Side-chain swaps in a nanobody against an SRPBCC family protein

The target, an SRPBCC family protein from Streptomycetaceae: MTSSRHTLTRSVVLPAAPADVWSAIGDFHGLGDWHPYVPPSTTDAEDDGIRVFTVEGKVVAREKLLAPVLGVEDHAAYTYTVLDPMLPIADYVATLAVRPHAEGSEVVWSARYESTEEAAAQVEAVFGDGTYGTGLAALQAKFG

The starting nanobody: EVQLVESGGGLVQAGGSLRLSCVASGIGANTDVMAWYRQPPGNERDWVATILFRIPAYADSVKGRFTVSRDNAKNTLYLQMNSLEPEDTATYYCWDYGSKIWGQGTLVTVSS

A model of the two together, with the target as the first chain:
């Protein structure tokens, strides 16, 4: 099985200013506040840059905020990695970003990772269409 | 310890339907993050479908024909398989991402 580098990207255009959109989505620890399916997270007891997702007392995901993202005018983003990933992937680094668009704002949720081609298909379906796609659709409903 | 038991497999003609069940039991059995895989005869195990926090996802080969769902009260994962094709012949396994446990499998044979 040959592992190679892959990218994942989903995006939506919203009729709202970048600052208003970022106010809703820019809190790393607040993903569950706006995403319709992701449960509320807690902060790791030893590392306040880690968000922890639990279901019925079980940890199902841990994600670590990477170095601070610099905002330039109406561009804002945060970047994070996935600890102990559920899919057979490595070095998964994701970015949630807002940037200006002629119609308002564009939200881009993207990732870079290493995997086999088979695992990449799972990432596109599970994280891409699933997590990223449903979250961005909810933003479109909220701001649209 | 977690145990997964699949059922519902059998022989069906092409175009037919089957519903598979995967019952999760034991201490710590209960996961919102589970998958279906299948192993065709003489081949490696292939991903079929995943459910993540009630969000379903599917391999391209089954999209539109298969539906994954979960019954929380019964700790059961389902796979509804419609419009079955001979290429769907395989042993179907459920997988629990949290405990990293496989079920024992249920055989589905689709005749032409």
């Amino acid at each position: 099985m040959t592992s190679s580098r892959h990218t994942l990207t989903r995006s939506v255009v919203l009729p709202a200013a970048p600052a208003d959109v970022w106010s809703a989505i820019g809190d790393f620890h607040g993903l569950g506040d706006w995403h319709p399916y992701v449960p509320p997270s807690t902060t790791d007891a030893e590392d306040d840059g880690i968000r922890v997702f639990t279901v019925e007392g079980k940890v199902v995901a841990r994600e670590k905020l990477l170095a601070p993202v610099l905002g330039v005018e109406d561009h804002a983003a945060y970047t994070y990695t996935v600890l102990d990933p559920m899919l057979p992937i490595a070095d998964y680094v994701a970015t949630l970003a807002v940037r200006p668009h002629a119609e308002g704002s564009e939200v881009v949720w993207s990732a870079r990772y290493e995997s086999t081609e088979e695992a990449a298909a799972q990432v596109e379906a599970v994280f891409g269409d699933g997590t990223y796609g449903t979250g961005l659709a909810a933003l479109q409903a909220k701001f649209g | 310890e977690v145990q997964l038991v699949e059922s519902g497999g059998g022989l069906v003609q092409a175009g037919g339907s089957l519903r598979l069940s995967c019952v999760a039991s034991g201490i710590g059995a209960n996961t919102d993050v589970m998958a279906w895989y299948r192993q065709p005869p003489g081949n490696e195990r292939d991903w079929v479908a995943t459910i993540l926090f009630r969000i379903p996802a599917y391999a391209d080969s089954v999209k539109g024909r298969f539906t994954v769902s979960r019954d929380n009260a019964k700790n059961t994962l389902y796979l509804q398989m419609n419009s079955l094709e001979p290429e769907d012949t395989a042993t179907y396994y459920c997988w629990d991402y949290g405990s990293k446990i496989w079920g024992q499998g249920t055989l589905v044979t689709v005749s032409s």

The target's site spans a loop at P36–P40, a mostly strand segment at V55–V60, the loop residues M86 and L87, and a helix face from Q122 to T131. Numbering is sequential along each chain. All structures and binding effects here are computed, not measured. Each variant carries swaps in the binder and is compared with the parent, the best design so far.

The binder's N30, in CDR1, only grazes target E56. Is N30L predicted to compromise binding? Yes, severely. The variant has no reliable placement on the target, a loss that so faint a contact does not explain.

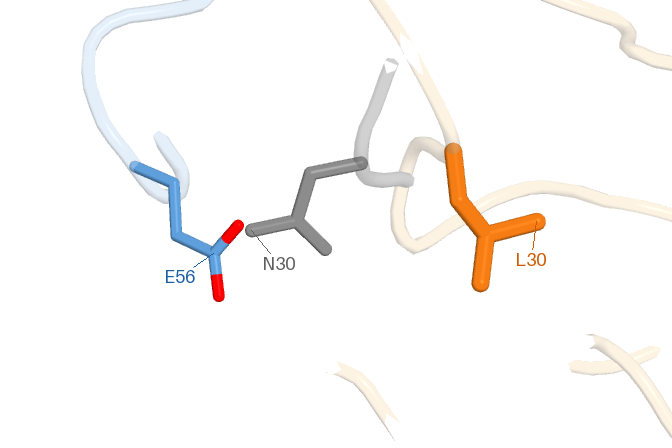
N30L near target E56, with the old side chain gray, the new one orange and the target residue blue. Dashes in these pictures mark polar contacts in a single prediction; a bond that most other predictions lack is treated as absent in the text.

G28 in CDR1 makes a backbone hydrogen bond to target K58, A57 in CDR2 rests on target A125 and V126, and Y97 in CDR3 lies against target M86 and L87. Does G28E/A57L/Y97W retain less predicted affinity than the parent? Yes, far less, and its binding mode is uncertain. All three swaps add bulk, so crowding is plausible, but none can be singled out.

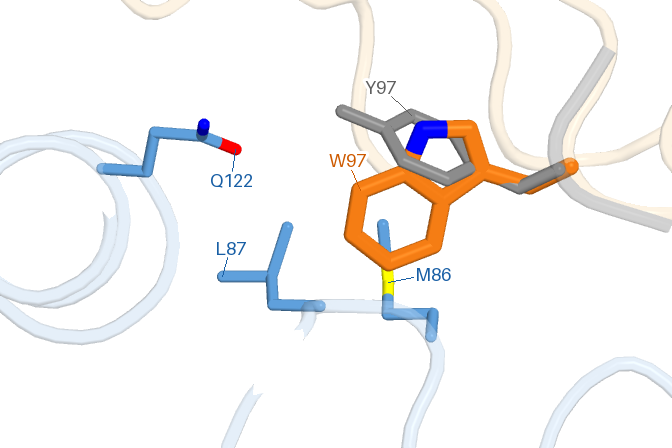
Y97W, overlaid on the parent's pose, with target M86, L87 and Q122.

F53 in CDR2 sits against target P39, V55 and V60. If F53G is introduced, is binding predicted to drop? Yes, steeply, with no convincing complex. Glycine has no side chain, so it probably leaves this nonpolar patch uncovered.

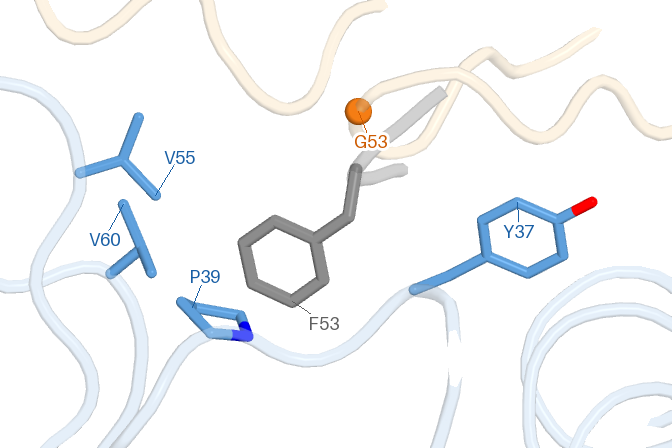
F53G with target Y37, P39, V55 and V60.

G28 bonds to target K58, L52 in CDR2 touches target M86, and F53 covers that same patch. Is G28R/L52I/F53P expected to compromise binding? Yes, badly, and the binder finds no dependable position. Losing the ring may be enough, though proline could also distort CDR2 and arginine could repel K58.

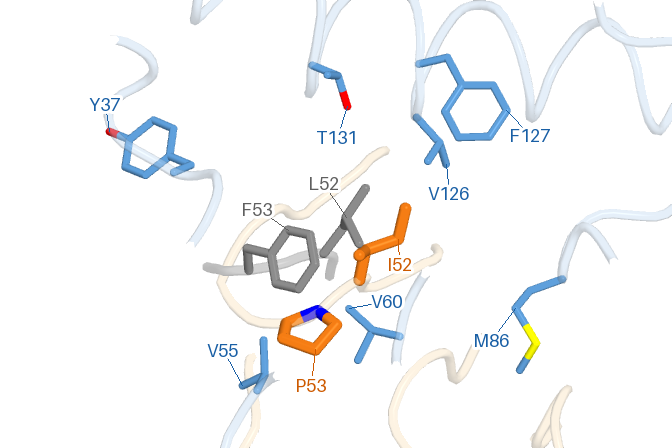
F53P and L52I with target Y37, V55, V60, M86 and V126.

Does Y97F, which trims the hydroxyl from the ring lying on target M86 and L87, retain less modelled affinity? Yes, much less, with no trustworthy pose. The contacts do not explain this, since phenylalanine should be able to pack similarly.

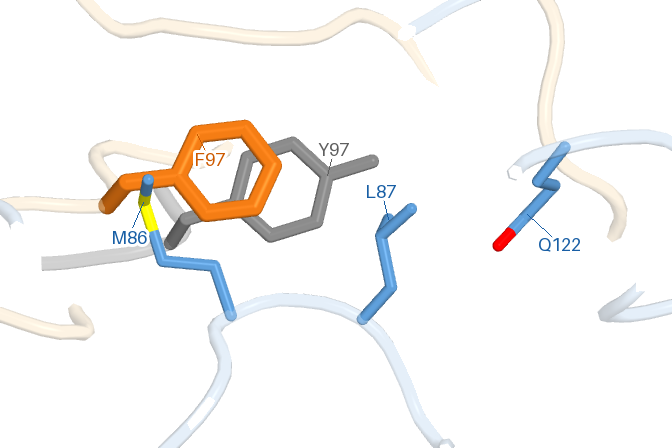
Y97F with target M86, L87 and Q122.

V33 in CDR1 touches target V60 and M86, and F53 also reaches V60. With V33M/F53I, is binding predicted to fall? Yes, sharply, leaving the binding mode unresolved. Branched isoleucine may be a poor substitute for a flat ring, although methionine could share the blame.

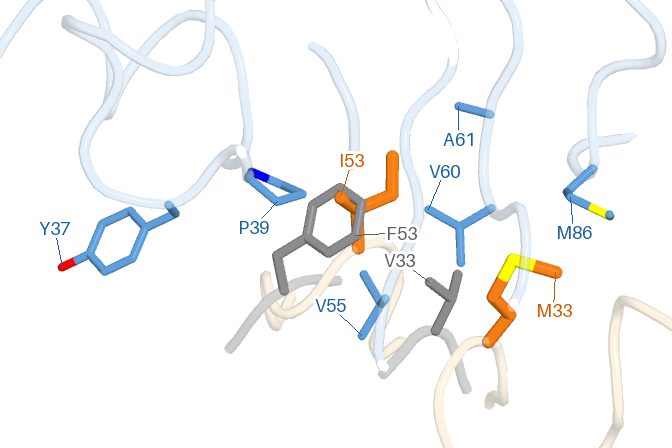
F53I and V33M with target Y37, P39, V55, V60 and M86.

P56 in CDR2 has no lasting contact with the target. Does P56K compromise predicted binding? Yes, it does. The lysine finds no steady partner, although binder R54 gains a hydrogen bond to the backbone of target P36 and binder I55 reaches target T131. These gains leave the decline unexplained.

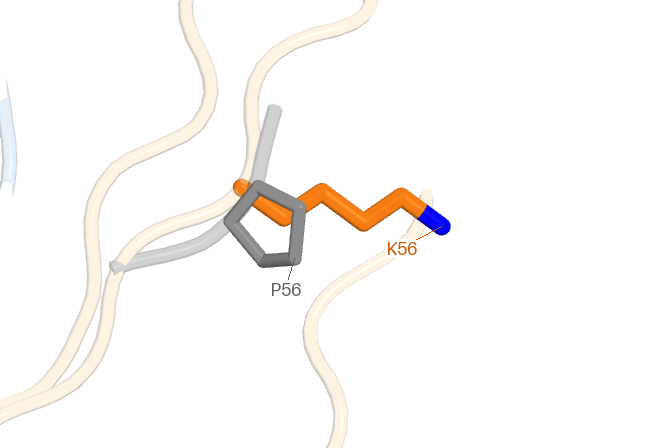
P56K, with no target residue close enough to draw.

D32 in CDR1 leans on target V55, and Y97 on target M86 and L87. Does D32Y/Y97P keep less computed affinity than the parent? Yes, it keeps less. Y32 holds V55 and adds packing and a hydrogen bond with target E56, while P97 reaches only M86. Losing the tyrosine at 97 may outweigh whatever Y32 adds.

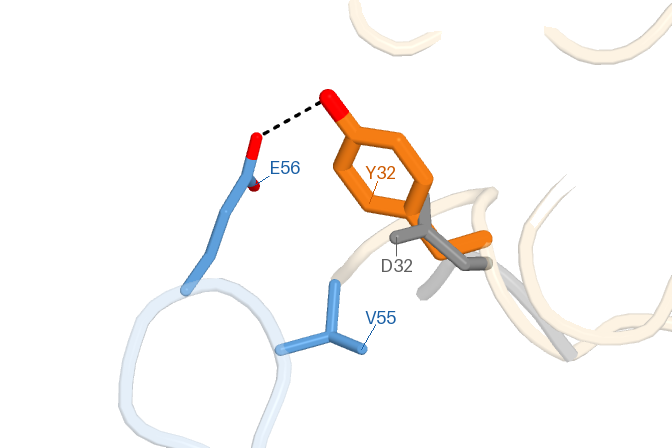
D32Y with target V55 and E56.

N30 brushes target E56, while F53 and Y97 cover the target's patches around V55 and M86. Given N30K/F53D/Y97I, is binding expected to drop? Yes, greatly, and no credible complex emerges. Removing both rings and putting a charge against a nonpolar surface are likely costs, though their shares are unknown.

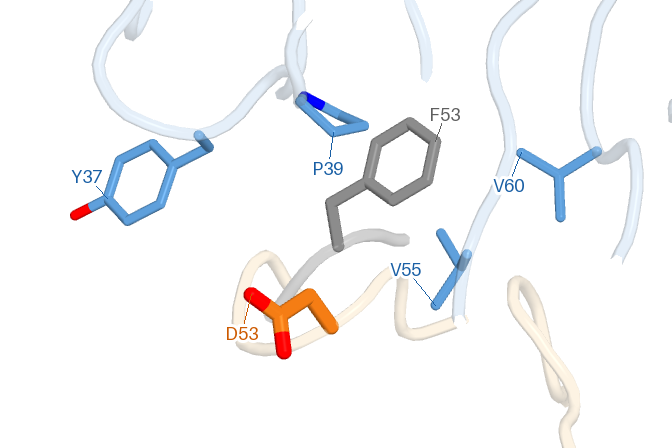
F53D, overlaid on the parent's pose, with target Y37, P39, V55 and V60.

The parent is still the starting design, where D32 touches target V55 and S99 in CDR3 has no stable partner. Is D32Y/S99N predicted to compromise binding? No, it is predicted to strengthen it, and this variant becomes the parent. Y32 spreads across target V55 and E56, and N99 hydrogen-bonds to target K58. Tyrosine offers more surface and removes a negative charge near E56, while asparagine reaches farther than serine, so either swap or both may help.

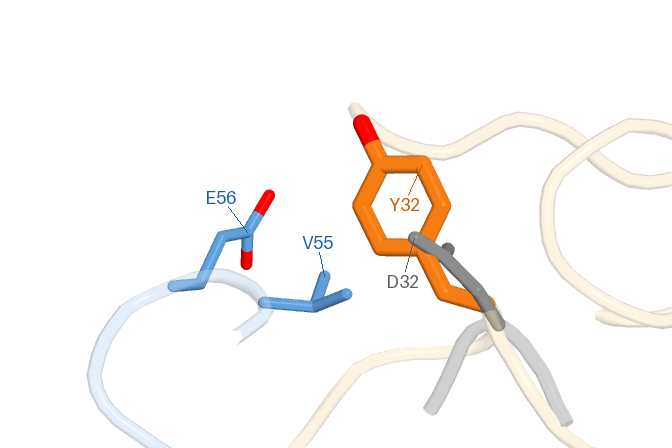
D32Y beside target V55 and E56.

V33 meets target V60 and M86, P56 lacks a steady contact, and G98 in CDR3 just skims target K58. Does V33Y/P56T/G98L retain less predicted affinity? No, it holds more, and all three swaps carry forward. Y33 keeps valine's partners, T56 stays free, and L98 settles against target K58, V60 and M86. In CDR2, L52 gains target V126, I55 gains target T131, and F53 trades target V60 for V38. Fuller coverage of the nonpolar surface is a likely reason, but no single swap can claim it.

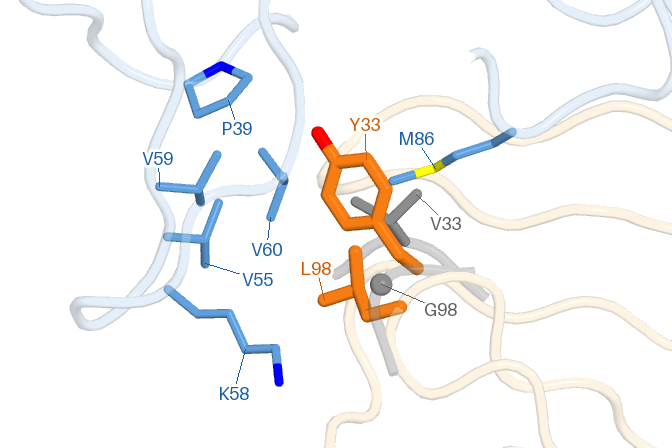
V33Y and G98L with target P39, V55, K58, V59, V60 and M86.

In this parent, R54 in CDR2 lies against target Y37 and hydrogen-bonds to the backbone of target P36. If R54K is introduced, is binding predicted to drop? No, it is predicted to stay about level, and the parent keeps its arginine. Lysine preserves the Y37 contact without the bond, which suggests that the bond adds little.

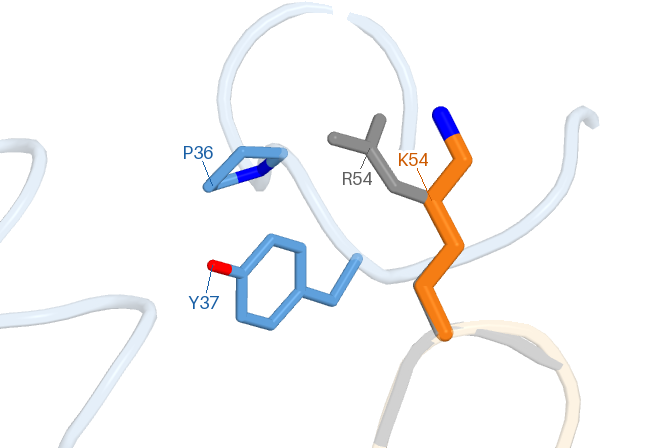
R54K with target P36 and Y37.

T31 in CDR1 has no regular partner, while R54 engages target P36 and Y37. Does T31L/R54K compromise modelled binding? Yes, and it is set aside. L31 stays free, and K54 keeps only Y37. The binder's own Y37 and its Y97 gain hydrogen bonds to target Q122, but L52 loses target V126 and F53 loses target V38. Since R54K alone is about neutral, the leucine or the pairing probably disturbs CDR2 packing.

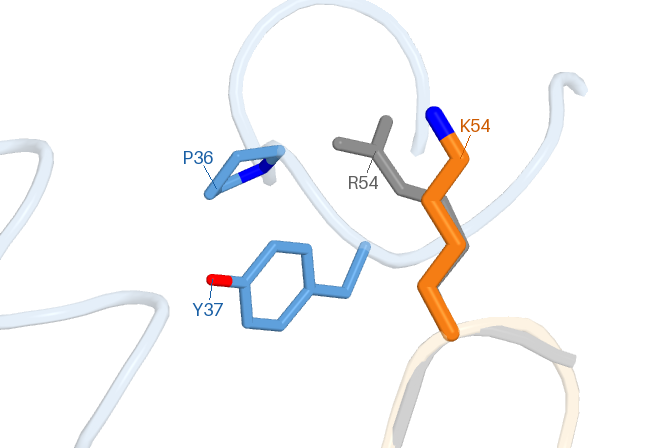
R54K beside target P36 and Y37.

I55 in CDR2 fits against target Y37, G130 and T131. Does I55H retain less expected affinity than the parent? Yes, far less, so isoleucine stays. H55 loses T131 and binder L98 loses target M86, although binder Y37 gains a hydrogen bond to target Q122. A flat, polar imidazole probably fits between loop and helix less well than a branched hydrocarbon.

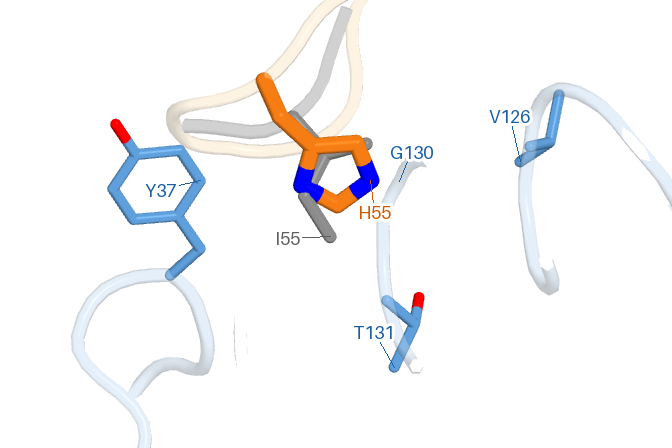
I55H with target Y37, V126, G130 and T131.

F53 now rests on target Y37, V38, P39 and V55. With F53Y, is binding predicted to drop? No, it is predicted to rise, and the swap is kept. Tyrosine preserves the ring and touches the same residues, so the contacts do not show why its hydroxyl helps.

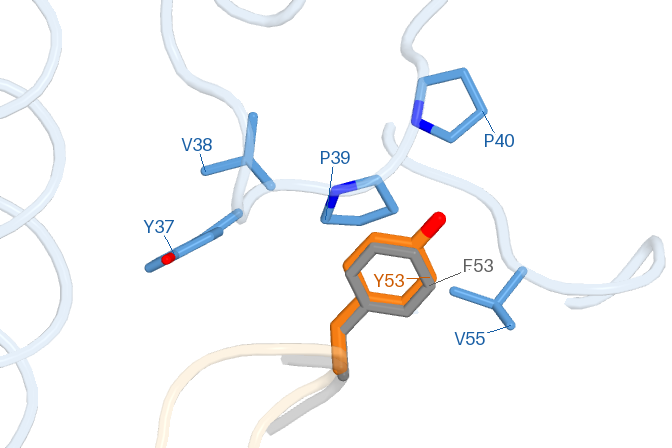
F53Y with target Y37, V38, P39, P40 and V55.

The best design overall carries D32Y/V33Y/F53Y/P56T/G98L/S99N and is predicted to bind far better than the start, with a confidently modelled interface: EVQLVESGGGLVQAGGSLRLSCVASGIGANTYYMAWYRQPPGNERDWVATILYRITAYADSVKGRFTVSRDNAKNTLYLQMNSLEPEDTATYYCWDYLNKIWGQGTLVTVSS

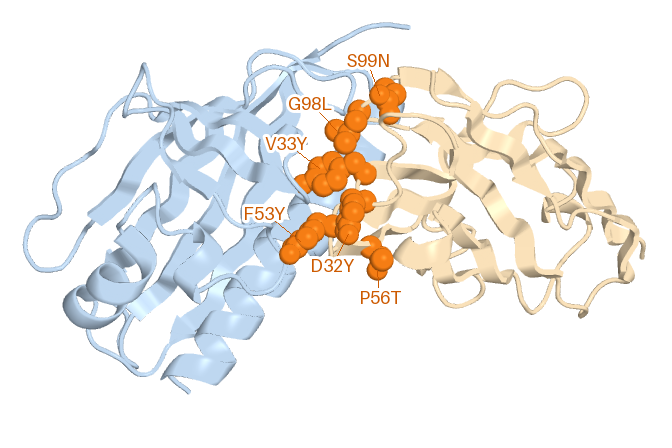
The final complex, with the target pale blue, the binder pale orange and the side chains that differ from the start as orange spheres.

What does this target want from a binder? The predictions favor broad aromatic and aliphatic coverage. In CDR2, that means a ring at 53, preferably tyrosine, over target Y37–P39 and V55, a long side chain at 54 along target Y37, and isoleucine at 55 against target Y37, G130 and T131. Binder W47, T50, L52 and A57 cover the helix around target V126, and Y97 covers target M86 and L87.

Other choices are favored only as groups: Y33 and L98 on target V60 and M86, together with T56, and Y32 on target V55 and E56, together with N99. The final model's polar links join binder G28, Y32 and K63 to target K58, E56 and D129, respectively.

The predictions disfavor removing the ring at 53, replacing Y97 even with phenylalanine, and placing histidine at 55. Positions with little contact also need care: leucine at 30, lysine at 56 and probably leucine at 31 all cost predicted affinity. In these variants, extra hydrogen bonds do not appear to make up for lost nonpolar packing.